# Designing a minibinder against RecX

How does a small helical protein grip a surface that is both oily and highly charged? This site on the bacterial regulatory protein RecX mixes nonpolar side chains with arginines, so a binder must negotiate shape and charge together.

Target sequence: MSASYPRKPRPPLDAARLNELAIAYVGRFATSRSKLISYLKRKLHERGWDGDGEPPLDALADRLVELGYIDDRAYALSKARSLTGRGYGGRRIRQALSLAGIAEEEAGEARELVEAEAVESALRFARRRSIGPFASVRPDPRRREREMAAMIRAGHGYGVARAIIDLNPGENPDFEALAKLR

Starting binder sequence: MSSSSSREELERFMRYIMKLLEKKLGKNPKLGKKVKKKFREALNDEAVVDPFLELAFDIEEAD

Co-folded model of the target and the binder:
């Protein structure tokens, strides 16, 4: 019978094993300092700790930052670029950076990108959803409300969303005019 | 200048959002009072519109 056999207990983590997990993790995933520490804490909870003193999570993460394997500023910028490219607005991107534990001082370039790309991101969302200039016909009031809610849910501001929704099918957007509304 | 039509449209949309939240706010009267206060502030101050909508959709997305 090949029923589930008892698995051999894995030994508790020590500093060497923790370092191996950290190196493997940063080699597989673009990550933030906070996300690495969360991962290692989860592994410590699963396996236990058999090293000297407290697990050296901060020292290990700091070393990986110093070596260039972790760069929260670059992570935040890359994440912001990815999400704006998918048509997400500022609220959604700020939520994503907050969940990744990005400190305020590490998020400045990402915030600047998000603001600079706000109009293009909203237009990308509108194109994907056939809204405003990308629609076949002007929406009736109920569809208009749903389109507005969808744009706000994606993280775009009311002023920009309304202006895009009010563009006629086939109309070329005026980026400078829209940028003043963001 | 926001015309009466533009103002009416904004109010209609914000009331639509309040309707979407009706059940969740009914289950949490304290939260409901907070959201209604923010809604009234947004009706009287255009700078509060985006903060109100952010609060509303954070609630709508939460379980």
């Amino acid at each position: 019978m090949s029923a589930s056999y008892p698995r051999k207990p894995r030994p508790p983590l020590d500093a060497a094993r923790l370092n191996e997990l950290a190196i493997a993790y940063v080699g597989r995933f673009a990550t933030s300092r906070s996300k690495l520490i969360s991962y290692l804490k989860r592994k410590l909870h699963e396996r236990g700790w058999d090293g000297d003193g407290e697990p050296p999570l901060d020292a290990l993460a700091d070393r990986l930052v110093e070596l260039g394997y972790i760069d929260d500023r670059a992570y935040a910028l890359s994440k912001a670029r990815s999400l704006t490219g998918r048509g997400y607005g500022g609220r959604r991107i700020r939520q994503a950076l907050s969940l990744a534990g990005i400190a305020e001082e590490e998020a400045g370039e990402a915030r600047e990108l998000v603001e600079a790309e706000a109009v293009e991101s909203a237009l990308r969302f509108a194109r994907r959803r056939s809204i405003g200039p990308f629609a076949s016909v002007r929406p009736d009031p109920r569809r208009r409300e749903r389109e507005m809610a969808a744009m706000i849910r994606a993280g775009h501001g009311y002023g920009v969303a309304r202006a895009i929704i009010d563009l006629n099918p086939g109309e070329n957007p005026d980026f400078e005019a829209l940028a003043k509304l963001r | 200048m926001s015309s009466s039509s533009s103002r009416e449209e904004l109010e209609r949309f914000m009331r639509y959002i309040m309707k979407l939240l009706e059940k969740k706010l009914g289950k949490n009267p304290k939260l409901g009072k907070k959201v209604k206060k923010k809604f009234r502030e947004a009706l009287n101050d255009e700078a509060v519109v985006d903060p109100f909508l952010e609060l509303a959709f954070d609630i709508e997305e939460a379980d």

All structures and outcomes here are computed, so read every effect on binding as a prediction.

Binder positions run from 1 to 63, and every residue numbered higher belongs to the target. The binder meets the site with helices 1 and 3. Each candidate is built on, and compared with, the best design so far, called the baseline.

## Contacts on helices 1 and 3

Does S6E + K37R + E54A improve binding, or is it a liability?

Result: It greatly improves predicted binding and becomes the baseline. On helix 1, S6 hydrogen-bonds to target R162, whereas E6 packs against it and forms a salt bridge. On helix 3, A54 gives up the glutamate's salt bridge to R94 but still touches R91. Position 37, on helix 2, makes no steady contact either way. The credit cannot be divided among these replacements.

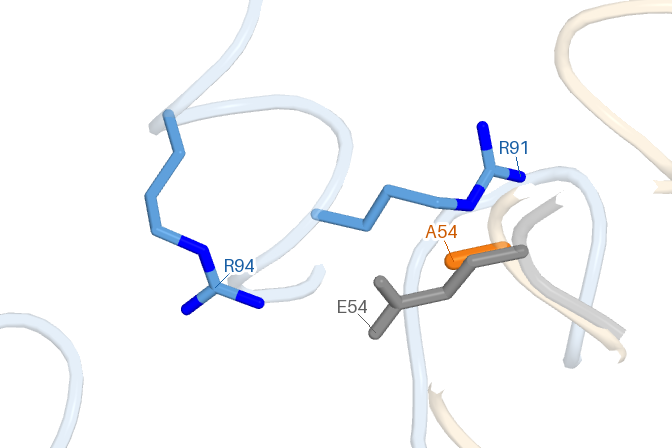
E54A beside target R91 and R94, with the old side chain gray, the new one orange and target residues blue. In every panel, a dashed line is a polar contact in that particular model; a bond that most other predictions lack is treated as absent in the text.

How would binding shift with F13L?

Result: It would probably weaken sharply. F13, on helix 1, lies against target M148, A149, I152 and Y158. With leucine, no reliable bound arrangement emerges, suggesting that the smaller side chain cannot anchor this patch.

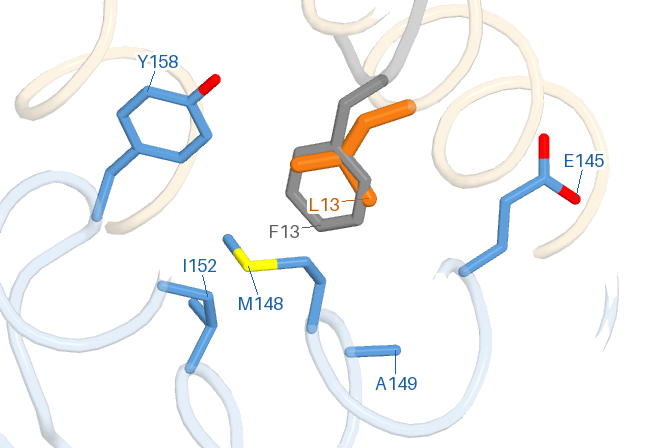
F13L with target E145, M148, A149, I152 and Y158.

Does the E9D candidate bind more tightly or more loosely?

Result: More tightly, by prediction, and D9 is carried forward. In the baseline, E9 on helix 1 pairs with target R144. Aspartate keeps that salt bridge and also pairs with and packs against R162, while remaining near the like-charged D166. The shorter acid seems better placed to serve both arginines.

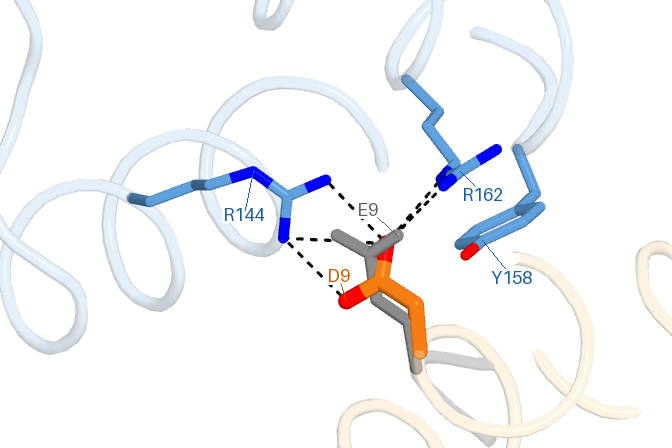
E9D with target R144, Y158 and R162.

Is E6A + E60Q + E61R at least as good as the baseline?

Result: No, its predicted binding falls short. A6 only grazes target R162, losing the salt bridge. On helix 3, Q60 reduces a salt bridge with R153 to a hydrogen bond, and R61 trades pairing with R91 and R92 for a positive charge near R92. Poorer charge matching is plausible, but no single replacement can be blamed.

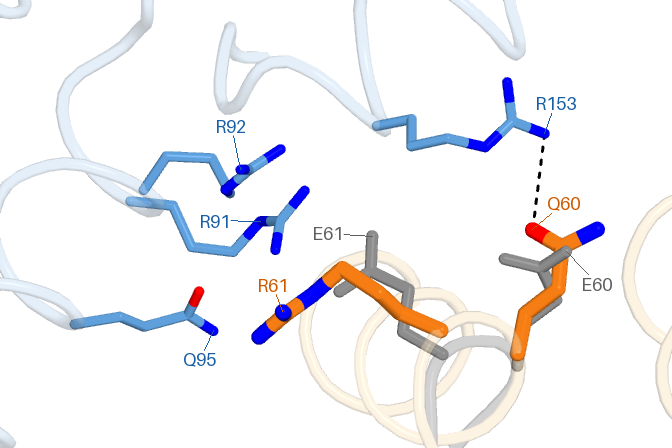
E61R and E60Q with target R91, R92, Q95 and R153.

Is E60L a better, worse or equivalent binder?

Result: A better binder in the model, and the new baseline. E60 pairs with target R153, whereas L60 has no steady contact, and binder E61 also loses its bridge to R92. These contacts do not explain the gain.

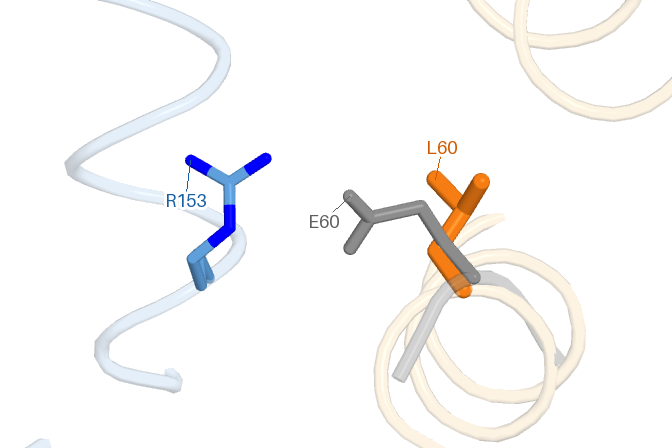
E60L beside target R153.

Does A54I help binding or hinder it?

Result: It is predicted to be a severe liability. Both residues pack against target R91, so the contacts reveal little. The bulkier, beta-branched isoleucine may crowd the site or suit helix 3 less well than alanine.

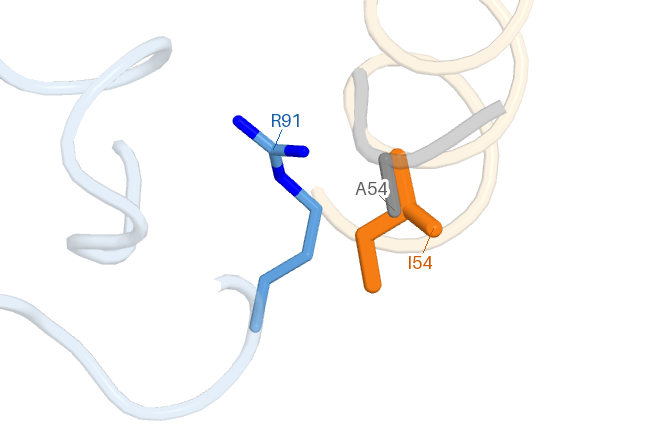
A54I beside target R91.

What would D9L do to binding?

Result: It would likely weaken it. Leucine forfeits the salt bridges to target R144 and R162 and merely brushes R144 and Y158. Binder E61 regains R92, but this apparently cannot make up for losing the acid.

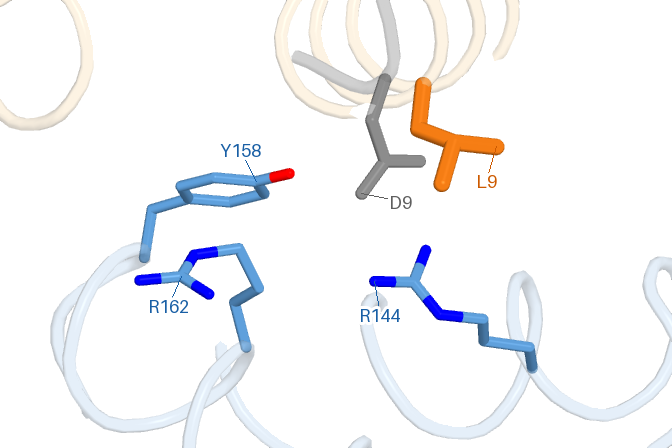
D9L with target R144, Y158 and R162.

Does F13W + L53V + A54L hold the target more tightly or more loosely?

Result: Far more loosely, as modelled, and in a different pose. Position 13 moves from its nonpolar patch to target R91, I152 and G157, with a hydrogen bond to the H156 backbone. V53 loses leucine's packing on I152 and Y158, barely reaching R91, while position 54 moves from R91 to Q95 and L99. Together, the size changes appear incompatible with the original fit.

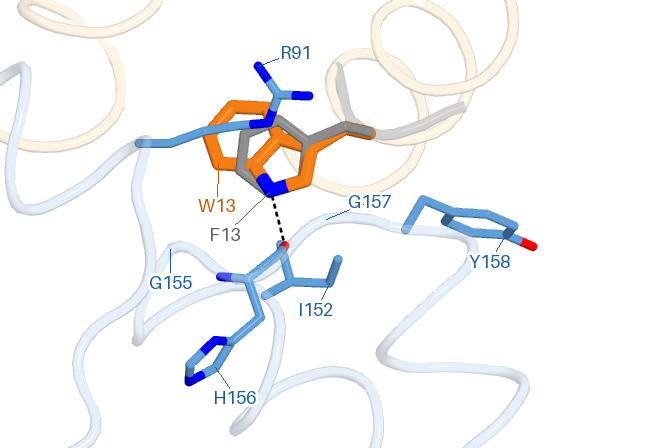
F13W with target R91, I152, H156, G157 and Y158, the old binder laid onto the new pose.

## Helix 2

Does K36R meet the standard of the baseline?

Result: Yes, it roughly matches it in predicted binding, and the baseline stays. Neither lysine nor arginine steadily touches the target, and the charge is preserved. Binder A54 loses its contact with R91 at no evident cost.

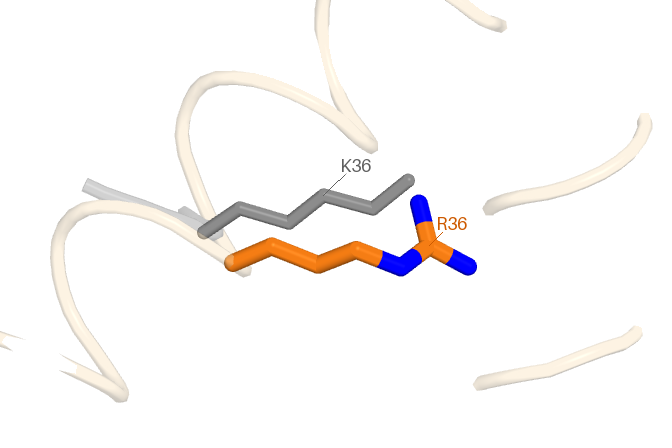
K36R, with no target residue close enough to draw.

## The nonpolar patch and its border

How does E6V + L53F + F57L rate: better, worse or equivalent?

Result: Much worse, by prediction. V6 packs on target R162 as E6 does in this baseline, and F53 retains leucine's partners, I152 and Y158. On helix 3, L57 keeps I152 and R153 but loses the ring's contact with A149. Altered packing may be responsible, though the individual effects are unresolved.

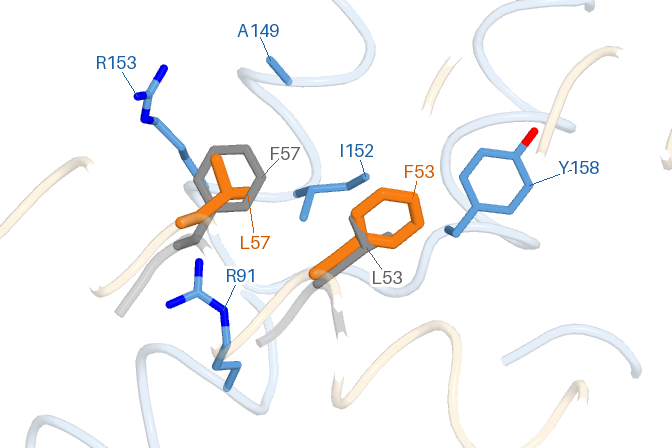
F57L and L53F with target R91, A149, I152, R153 and Y158.

Is L10A + F57W + E61Y an improvement or a liability?

Result: A major predicted liability. A10, on helix 1, still touches target Y158 and adds a backbone hydrogen bond. W57 leaves A149 and I152, packs on R92 and R153, and hydrogen-bonds to Q95, which binder D58 no longer does. E61, which in this baseline pairs with R153, becomes a tyrosine that only packs there. The new hydrogen bonds apparently do not repay the combined losses.

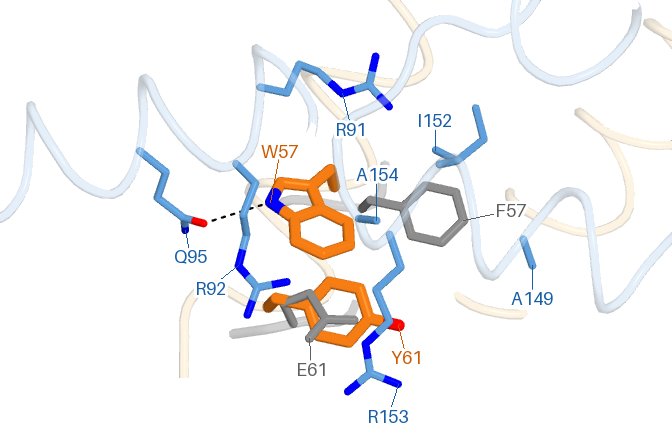
F57W and E61Y with target R91, R92, Q95, A149, I152 and R153.

How would V49I affect binding?

Result: It would probably change little, so V49 stays. Both side chains rest on target Y158 from helix 3, and the extra carbon finds no new partner.

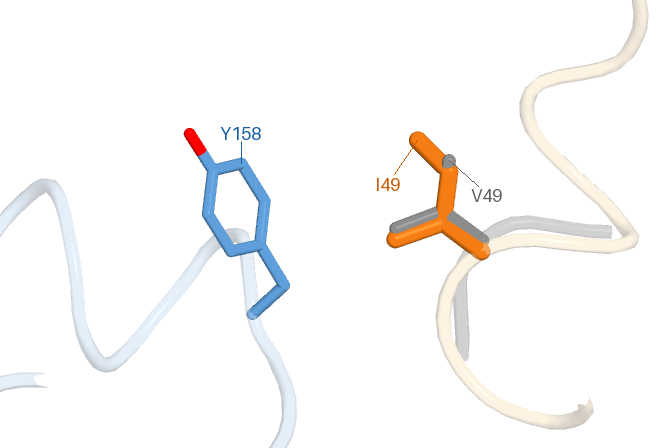
V49I beside target Y158.

Does E61D tighten or loosen binding?

Result: Neither; it is expected to bind about as well, and E61 stays. Aspartate loses the packing against target R153 but keeps the salt bridge, suggesting that charge matters more here than length.

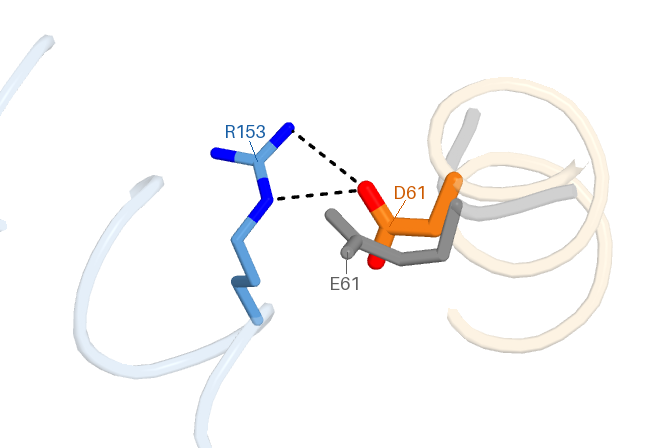
E61D beside target R153.

Does E61Y alone clear the bar set by the baseline?

Result: No, predicted binding falls far short, and the pose shifts. Tyrosine leaves target R153 to hydrogen-bond with E145 and pack on R146 and A149. Binder Y16 gains a hydrogen bond to E145, F57 reaches M148 and D58 pairs with R153. Meanwhile E6 loses R162, and D9 loses R144 while moving away from D166. A small acid at position 61 may help hold the whole interface in register.

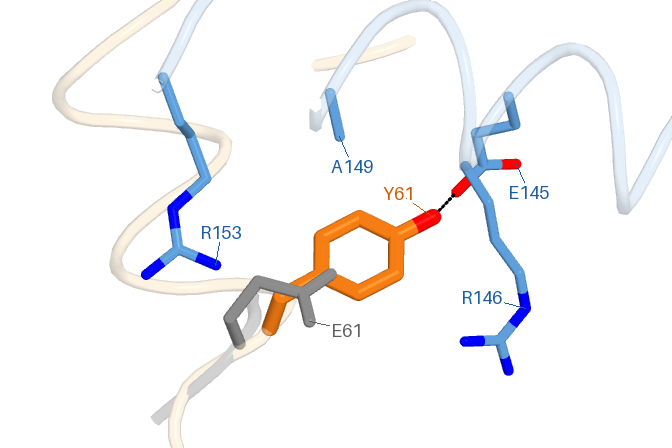
E61Y with target E145, R146, A149 and R153, the old binder laid onto the new pose.

Is F57I better, worse or equivalent?

Result: Worse, in the model. Like leucine earlier, isoleucine keeps target I152 and R153 but misses A149, which suggests that the ring's reach matters. A regained bridge from binder E61 to R92 does not rescue it.

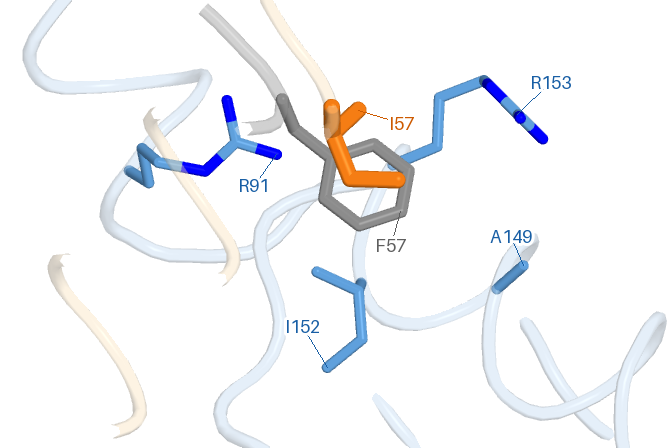
F57I with target R91, A149, I152 and R153.

## Helix 1

Does D9E improve binding or set it back?

Result: It is a predicted setback. Glutamate retains target R144 but loses both the salt bridge and the packing with R162, although it also escapes the like-charged D166. This mirrors the earlier E9D gain and points to geometry as well as charge.

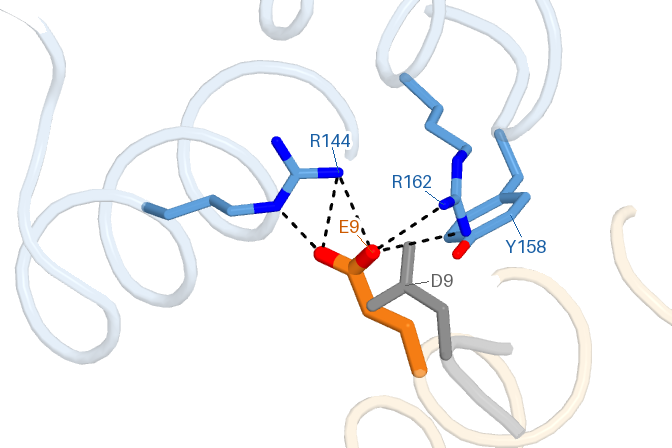
D9E with target R144, Y158 and R162.

How would binding respond to E6A alone?

Result: It would probably not shift, and E6 stays. Glutamate packs on target R162 in this baseline, while alanine scarcely reaches it. That contact seems dispensable, which tentatively points to positions 60 and 61 for the loss with E6A + E60Q + E61R, though that candidate had an earlier baseline.

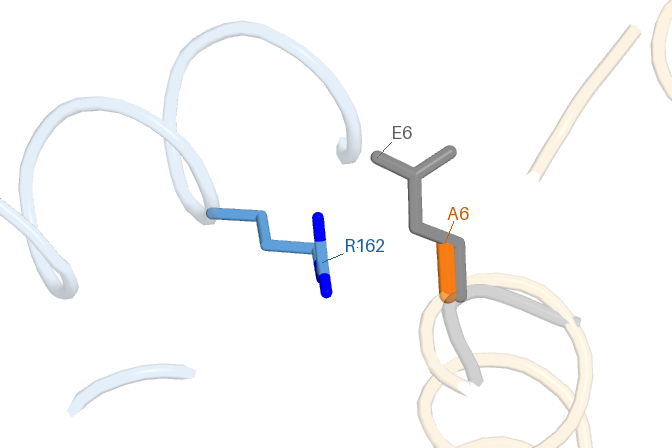
E6A beside target R162.

On the present baseline, does F13L bind more tightly or more loosely?

Result: Much more loosely, again by prediction. Leucine keeps target M148 and Y158 but misses A149 and I152. Binder V49 also loses Y158, D50 loses its packing on G157, and D9 moves away from D166. The ring appears to help seat both helices.

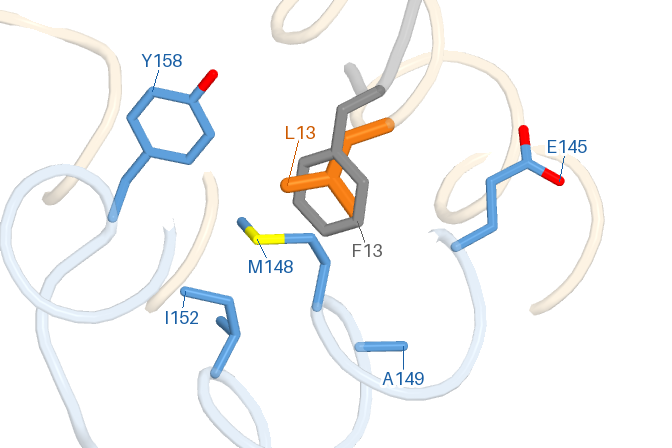
F13L with target E145, M148, A149, I152 and Y158.

## What the RecX site asks of a binder

The best design carries S6E + E9D + K37R + E54A + E60L. It has a confidently modelled interface and is predicted to bind far better than the start.

Final binder sequence: MSSSSEREDLERFMRYIMKLLEKKLGKNPKLGKKVKRKFREALNDEAVVDPFLALAFDILEAD

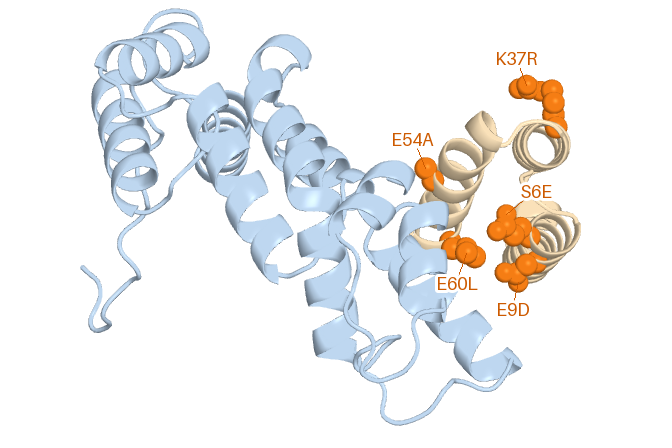
The whole final complex, with the target pale blue, the binder pale orange and side chains that differ from the start as orange spheres.

The predictions favor phenylalanine at binder positions 13 and 57, covering the target patch formed by M148, A149, I152 and Y158. L10, V49 and L53 complete this packing, and isoleucine is tolerated at 49. Binder D50 hydrogen-bonds to the Y158 backbone and D58 engages R91 and Q95, though neither is tested by replacement.

Around the patch, the predictions favor well-placed acids: aspartate at 9 for target R144 and R162, and either acid at 61 for R153. Not every salt bridge is worth keeping, since leucine outperforms glutamate at 60. Alanine suits position 54 beside R91, while positions 6 and 36 tolerate the single replacements tried.

The modelled outcomes argue against aliphatic substitutes for either phenylalanine, a longer or uncharged residue at 9, isoleucine at 54 and tyrosine at 61.